Researcher: The surface in question is a patch of oligoribonuclease formed by helical segments and an adjoining loop, and the binder that covers it is a 70-residue minibinder.

The target sequence is: MADDRLVWMDLEMTGLDPERERILEIASLVTDFDLDEIAAGPELVLRQPDEVLAAMDDWNRRQHAASGLTERSRRSATDEALAETATLEFLRRHVAEGAAPLAGNSVHHDRRFLTQFMPRLAAYLHYRNVDVSTVKELARHWYPAVFARRPPKRKSHRALDDIRESIAELRYYRETIFR

The starting binder is: SEGIPVEDWTPEQFQAFVDKKYSEAARKEGFTEEEIAEFLQFVKDNPGLYSMEEAVDQFIGLLILEREEQ

Modelled complex:
Amino acid sequence: MADDRLVWMDLEMTGLDPERERILEIASLVTDFDLDEIAAGPELVLRQPDEVLAAMDDWNRRQHAASGLTERSRRSATDEALAETATLEFLRRHVAEGAAPLAGNSVHHDRRFLTQFMPRLAAYLHYRNVDVSTVKELARHWYPAVFARRPPKRKSHRALDDIRESIAELRYYRETIFR
Amino acid sequence: SEGIPVEDWTPEQFQAFVDKKYSEAARKEGFTEEEIAEFLQFVKDNPGLYSMEEAVDQFIGLLILEREEQ
């Protein structure tokens, strides 16, 4: 039971293609399979060079400028290696190597970026996913009334709060669909 | 917008770009033209609350609830 845990992550990127884009922010959080929060991990903004930040498409450039993430990235002292190491130190305190699935929304995108830029962190996770976006997609088609009544989104400036909203959504599905 | 830096766009040019992106997402989900117009208004009524994907999902939920009221 102690090794029966989930690693939740939320990554912000300059775009969707890891061959062209970079990680701007990473947050992590550990729960058990009852979805009770065990520990909140670091929220880290990654330093990216000006040429990377300037190369974002118009949509991402506007969104990240409006949130302040672009300027925080430009000023950050944390590079990819330091962010990986800090996140790994957190995970080692709470989950065994290779034991915990990666949880979140559309986590296949997160895994692509982790494999490319944080390979030690990617290798620390179990290969299985707990993807709330997959459950949401099934709910939309198979349980539309349940889908329509999802918990409301709240405004937040924190990546950890986005993770907690994903956890709340999965808990909602557990109680409404997985009875 | 092509050849013009984003910082030089008028508010109307930027809004047209945003509307185009949201309309493209809505069409991928099969929204009718009337539903697209309603969706764009929904987005404008909820500034900064949703990502584009979240806004689509939320509006689909609203359409489902509307059908249940029928």

Modeller: Every structure and outcome here is a prediction, and none rests on a binding measurement. Each design is compared with its parent, the best binder up to that point.

Researcher: What does the binder mutation E29K do in helix 1?

Modeller: The starting binder has no reliable placement on the target, so Glu29 has no assignable partners. The design scores below the parent and is dropped. Its placement is also uncertain, leaving no contacts to explain why.

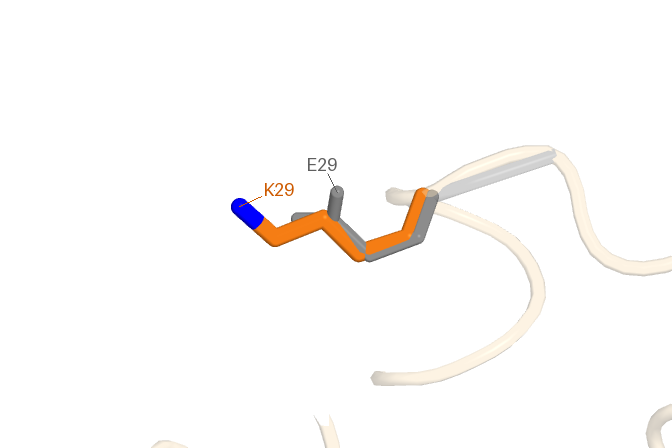
E29K, with the old binder laid onto the new pose, has the old side chain in gray and the new in orange; target residues, blue in close-ups, are too distant to draw here. Throughout, dashed lines are the polar contacts of just the one model drawn; only those that persist from model to model count as bonds in the text.

Researcher: What about V6Y+E68T?

Modeller: Val6 is in a loop and Glu68 in helix 3, again without dependable contacts. Predicted binding is reduced, so the starting binder stays. The pose remains unsettled, and neither mutation can be singled out.

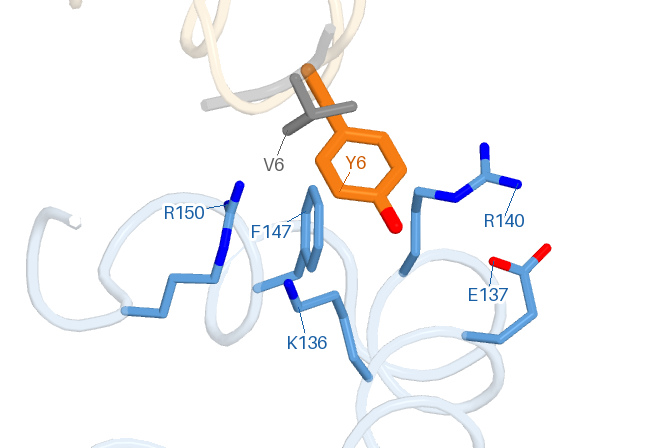
V6Y, with the old binder laid onto the new pose, is shown with target residues including Lys136, Arg140 and Phe147.

Researcher: And L62K, in helix 3?

Modeller: Leu62 likewise has no contacts to go on. This design scores above the parent and replaces it. The binder now has a defined pose, although its Lys62 makes no lasting contact with the target. Replacing a hydrophobic side chain may favor one fold or docking arrangement, but that is an inference.

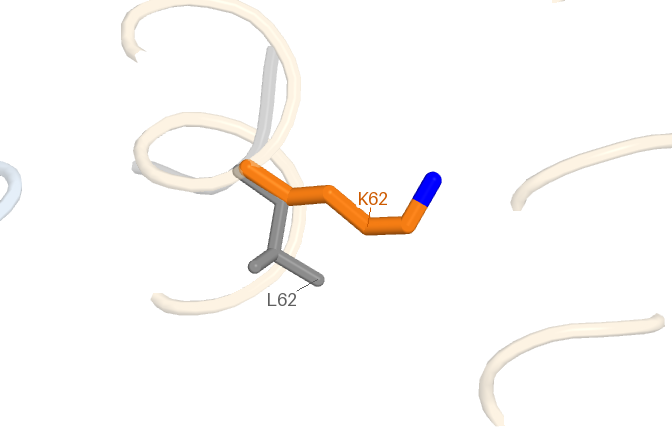
L62K is shown with no target residue near enough to draw.

Researcher: How does E54F+E68S fare?

Modeller: Both sit in helix 3. Glu54 forms salt bridges with target Lys136 and Arg150, lies against Lys153 and hydrogen-bonds to its backbone. Glu68 pairs with target Arg149. The design is expected to be a far weaker binder and is discarded. It no longer docks convincingly, plausibly because it removes acidic partners for a basic surface.

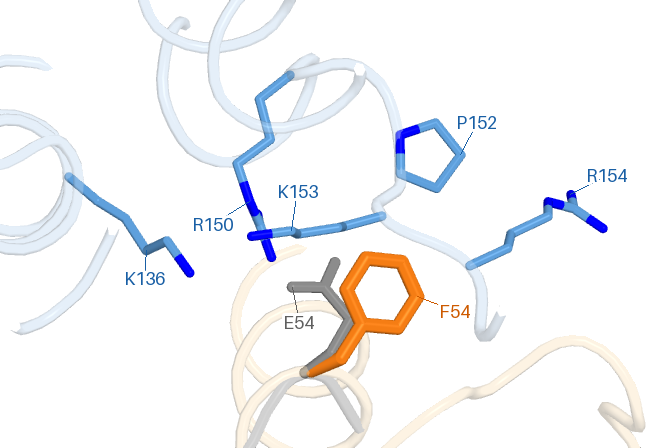
E54F, laid onto the earlier design's pose, is shown with target residues including Lys136, Arg150 and Lys153.

Researcher: What happens with K21G?

Modeller: Lys21, in helix 1, rests against target Trp59. The mutation is predicted to impair binding and is not kept. Gly21 has no consistent contact. Glycine offers no side chain to cover the indole ring and may also loosen the helix.

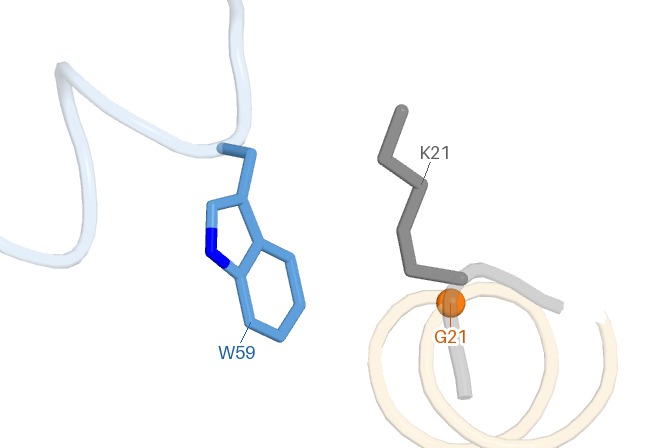
K21G is shown with target Trp59.

Researcher: And V18K, in the same helix?

Modeller: Val18 has no regular partner on the target. Predicted binding is improved, and V18K joins L62K in the parent. Lys18 finds no partner either, while binder Ser1 loses a hydrogen bond to target Asp58 and binder Glu54 loses its bridge to target Lys136. The contacts do not explain the gain.

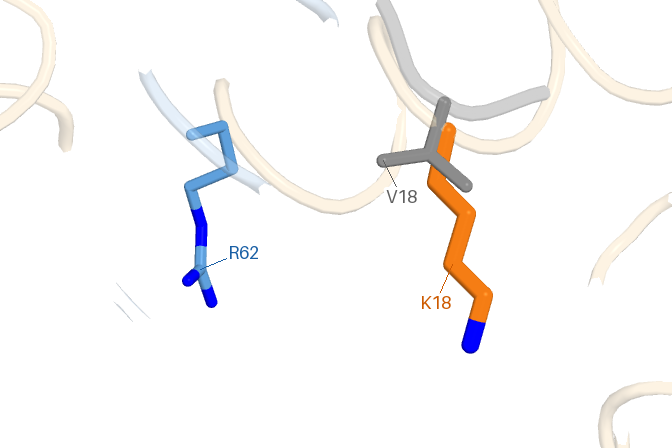
V18K is shown with target Arg62.

Researcher: What does E68Q do?

Modeller: Glu68 makes a salt bridge with target Arg149. Predicted binding is essentially unchanged, so the parent stays. Gln68 only grazes target Ala145 and Arg149, and binder Val6 loses contact with target Arg62. The salt bridge appears dispensable.

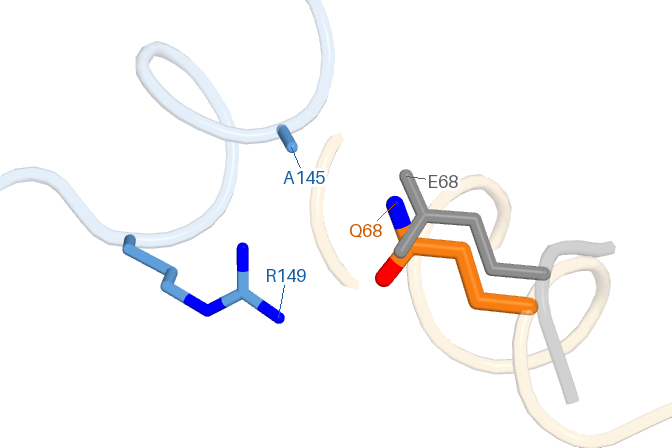
E68Q is shown with target Ala145 and Arg149.

Researcher: How about L49K+E54Q?

Modeller: Leu49, in a loop, shares a backbone hydrogen bond with target Lys155, while Glu54 engages target Arg150 and Lys153. The design scores below the parent and is set aside. Lys49 keeps the backbone bond but brings positive charge near target Arg154. Gln54 lies against target Lys153 and Arg154 and bonds to the Lys155 backbone. Target Lys136 gains a salt bridge from binder Glu53 and contact with binder Asp57. Repulsion, the lost Arg150 bridge or both may outweigh those gains.

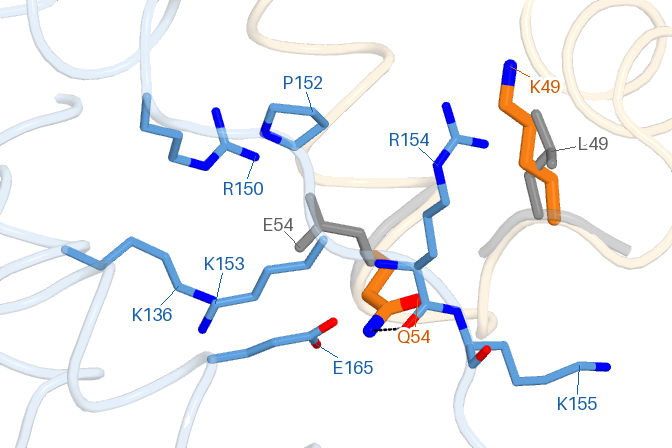
L49K+E54Q is shown with target residues including Arg150, Lys153, Arg154 and Lys155.

Researcher: What comes of reversing a charge with K18D?

Modeller: Lys18 has no persistent target contact. The design is expected to be a stronger binder and becomes the parent. Asp18 forms a salt bridge with target Arg62, the likely source of the gain. Since lysine also scores above valine, this position may prefer polar residues generally, with the acid adding a complementary charge.

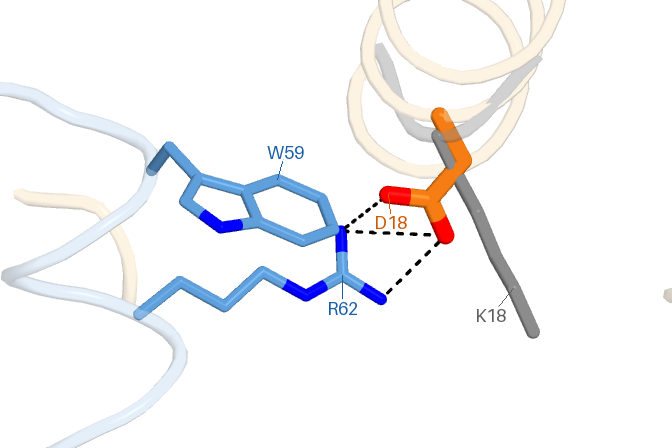
K18D is shown with target Trp59 and Arg62.

Researcher: And I64K?

Modeller: Ile64, in helix 3, nestles against target Pro144, Phe147 and Ala148. Predicted binding is sharply reduced, and isoleucine stays. The design has no reliable pose, probably because this nonpolar patch cannot compensate for burying a charge.

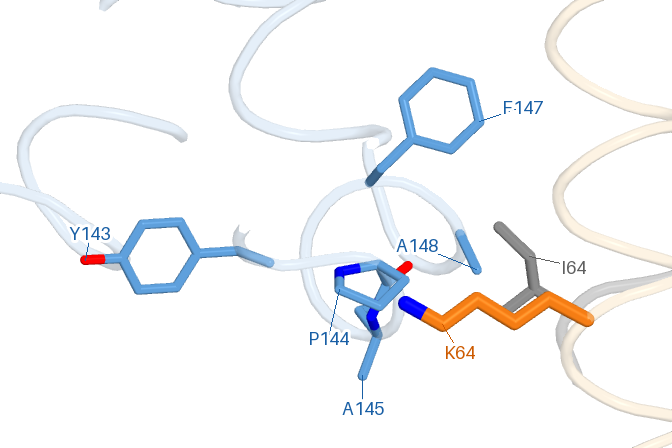
I64K, laid onto the earlier design's pose, is shown with target residues including Pro144, Phe147 and Ala148.

Researcher: What about shortening a side chain with E29D?

Modeller: Glu29 forms a salt bridge with target Arg140. The design scores about level with the parent, which is retained. Asp29 hardly reaches the arginine, suggesting that this bridge contributes little.

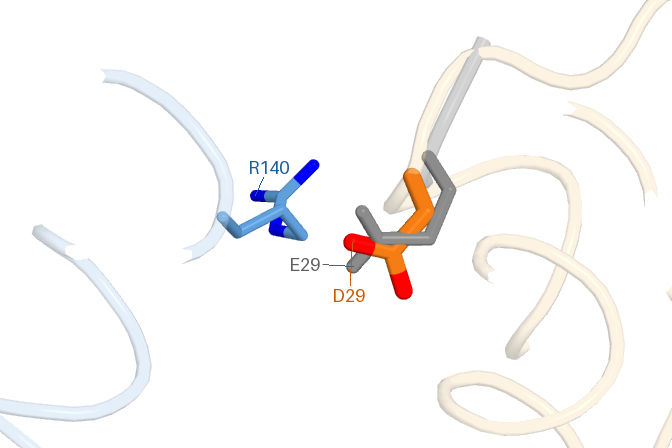
E29D is shown with target Arg140.

Researcher: What does A37E do in helix 2?

Modeller: Ala37 makes no sustained target contact. Predicted binding is about the same, and the mutation is not adopted. Glu37 also stays out of the interface, so its charge presumably has nothing there to pair with.

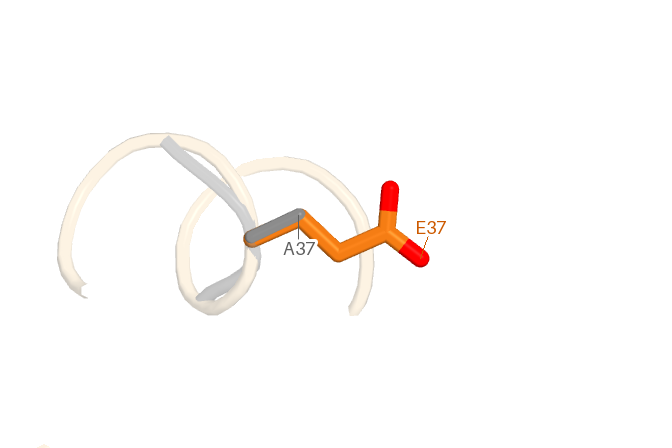
A37E is shown with no target residue within drawing range.

Researcher: And F14E+F31L?

Modeller: Phe14, in helix 1, leans on target Arg62, while the loop residue Phe31 has no stable target contact. The pair is predicted to improve binding, and both are carried forward. Glu14 still lies against Arg62, binder Trp9 now joins it, and Leu31 remains off the interface. An acid may suit the arginine's surroundings, though no salt bridge appears and neither mutation can take the credit alone.

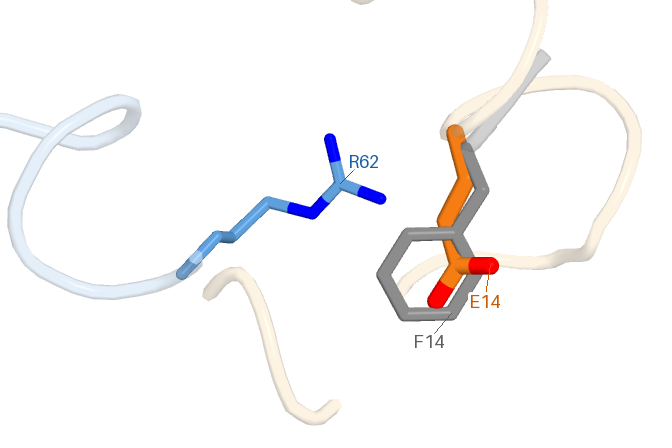
F14E is shown with target Arg62.

Researcher: How does L49V compare?

Modeller: Leu49 touches target Arg154 and bonds to the Lys155 backbone. Predicted binding is effectively unchanged, so leucine remains. Val49 preserves both interactions, as seems reasonable for a similar side chain and a bond made by the main chain.

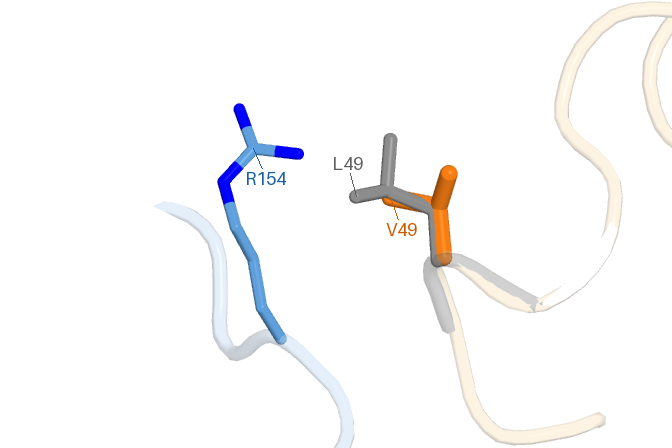
L49V is shown with target Arg154.

Researcher: What happens with E29A+E54R?

Modeller: Glu29 pairs with target Arg140, and Glu54 holds target Arg150 and Lys153. This is expected to be a weaker binder, and the parent stands. Ala29 only brushes Arg140. Arg54 still touches Lys153, bonds to the target's Arg154 backbone and forms salt bridges with its Asp162 and Glu165, while binder Asp57 gains contact with target Lys136. These apparently do not replace what is lost. Given the tolerance of E29D, position 54 is the likelier cause, though it is not isolated.

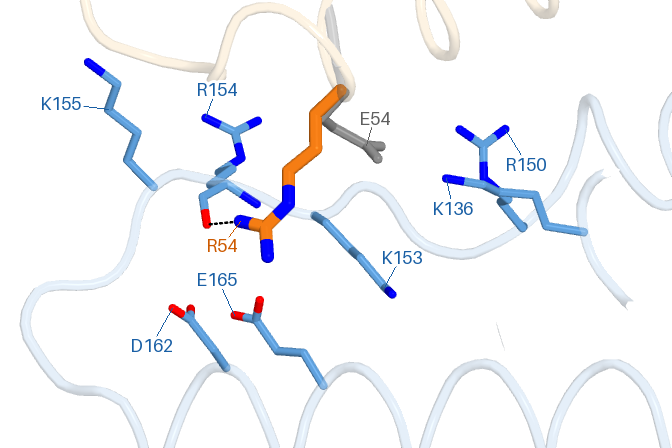
E54R is shown with target residues including Arg150, Lys153, Asp162 and Glu165.

Researcher: What about K21V?

Modeller: Lys21 lies against target Trp59. The design scores roughly even with the parent and is not taken up. Val21 keeps that contact. Together with the glycine result, this suggests that a hydrocarbon surface matters here more than charge.

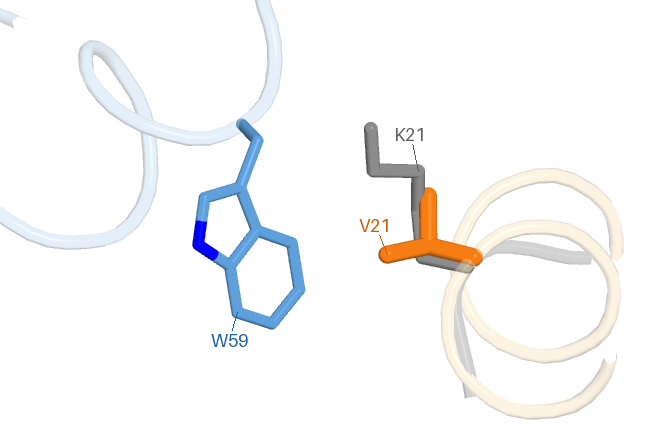
K21V is shown with target Trp59.

Researcher: And S51E?

Modeller: Ser51, in a loop, makes only glancing contact with target Lys155. Predicted binding is largely unchanged, so serine stays. Glu51 rests against the lysine without forming a salt bridge, which may be why it adds no clear benefit.

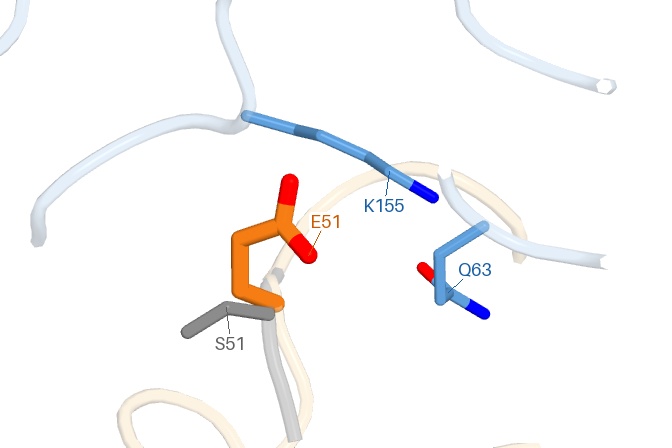
S51E is shown with target Gln63 and Lys155.

Researcher: How does S51L+E54K fare?

Modeller: Ser51 skims target Lys155, and Glu54 has its bridge to target Arg150 and its hold on Lys153. The design scores far below the parent and is rejected. Leu51 has no lasting contact, and Lys54 pairs with target Glu165 instead. Binder Asp57 gains contact with target Lys136, but binder Leu49 loses its backbone bond to Lys155 and binder Gln58 leaves target Pro152. Together the mutations seem to loosen the grip on the target's loop.

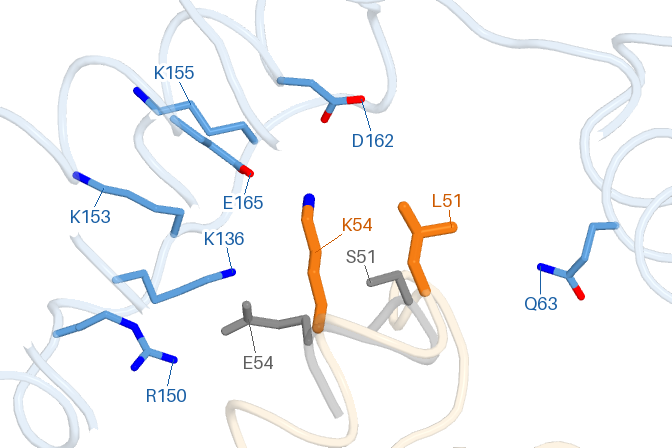
S51L+E54K is shown with target residues including Arg150, Lys153, Lys155 and Glu165.

Researcher: Which design is best overall?

Modeller: The one carrying F14E+V18D+F31L+L62K, with Asp18 reached by way of lysine. It scores far above the starting binder and has a confidently predicted interface.

Its sequence is: SEGIPVEDWTPEQEQAFDDKKYSEAARKEGLTEEEIAEFLQFVKDNPGLYSMEEAVDQFIGKLILEREEQ

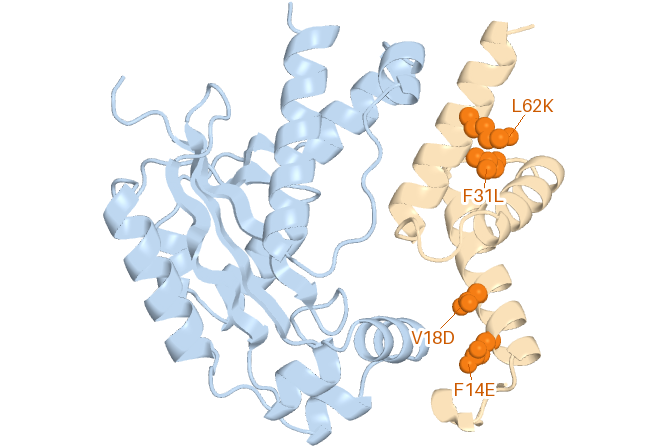
The whole final complex has the target in pale blue, the binder in pale orange and the side chains that differ from the start as orange spheres.

Researcher: What does this target want from a binder?

Modeller: The predictions favor nonpolar contacts flanked by well-placed acids. In helix 3, binder Ile64 covers target Pro144, Phe147 and Ala148, with binder Ile60 and Leu65 alongside. Glutamate is favored at binder position 54, where it reaches target Arg150 and the Lys153 backbone. Every design replacing it scores below its parent, although each carries a second mutation. Nearby, binder Asp57 pairs with target Lys136, and either leucine or valine at binder position 49 supports the backbone bond to target Lys155.

In helix 1, the predictions favor aspartate at position 18, opposite target Arg62, and a side chain at position 21 that can lie against target Trp59, as binder Phe17 and Tyr22 do. They also favor Lys62 and the Glu14 and Leu31 pair in the binder, for less clear reasons.

They disfavor lysine at binder position 64, glycine at 21 and designs that give up the acid at 54. A salt bridge alone is a poor guide: those from binder Glu29 and Glu68 can be lost through conservative mutations with little change in predicted binding, while designs making new ones from a basic residue at 54 still score below the parent.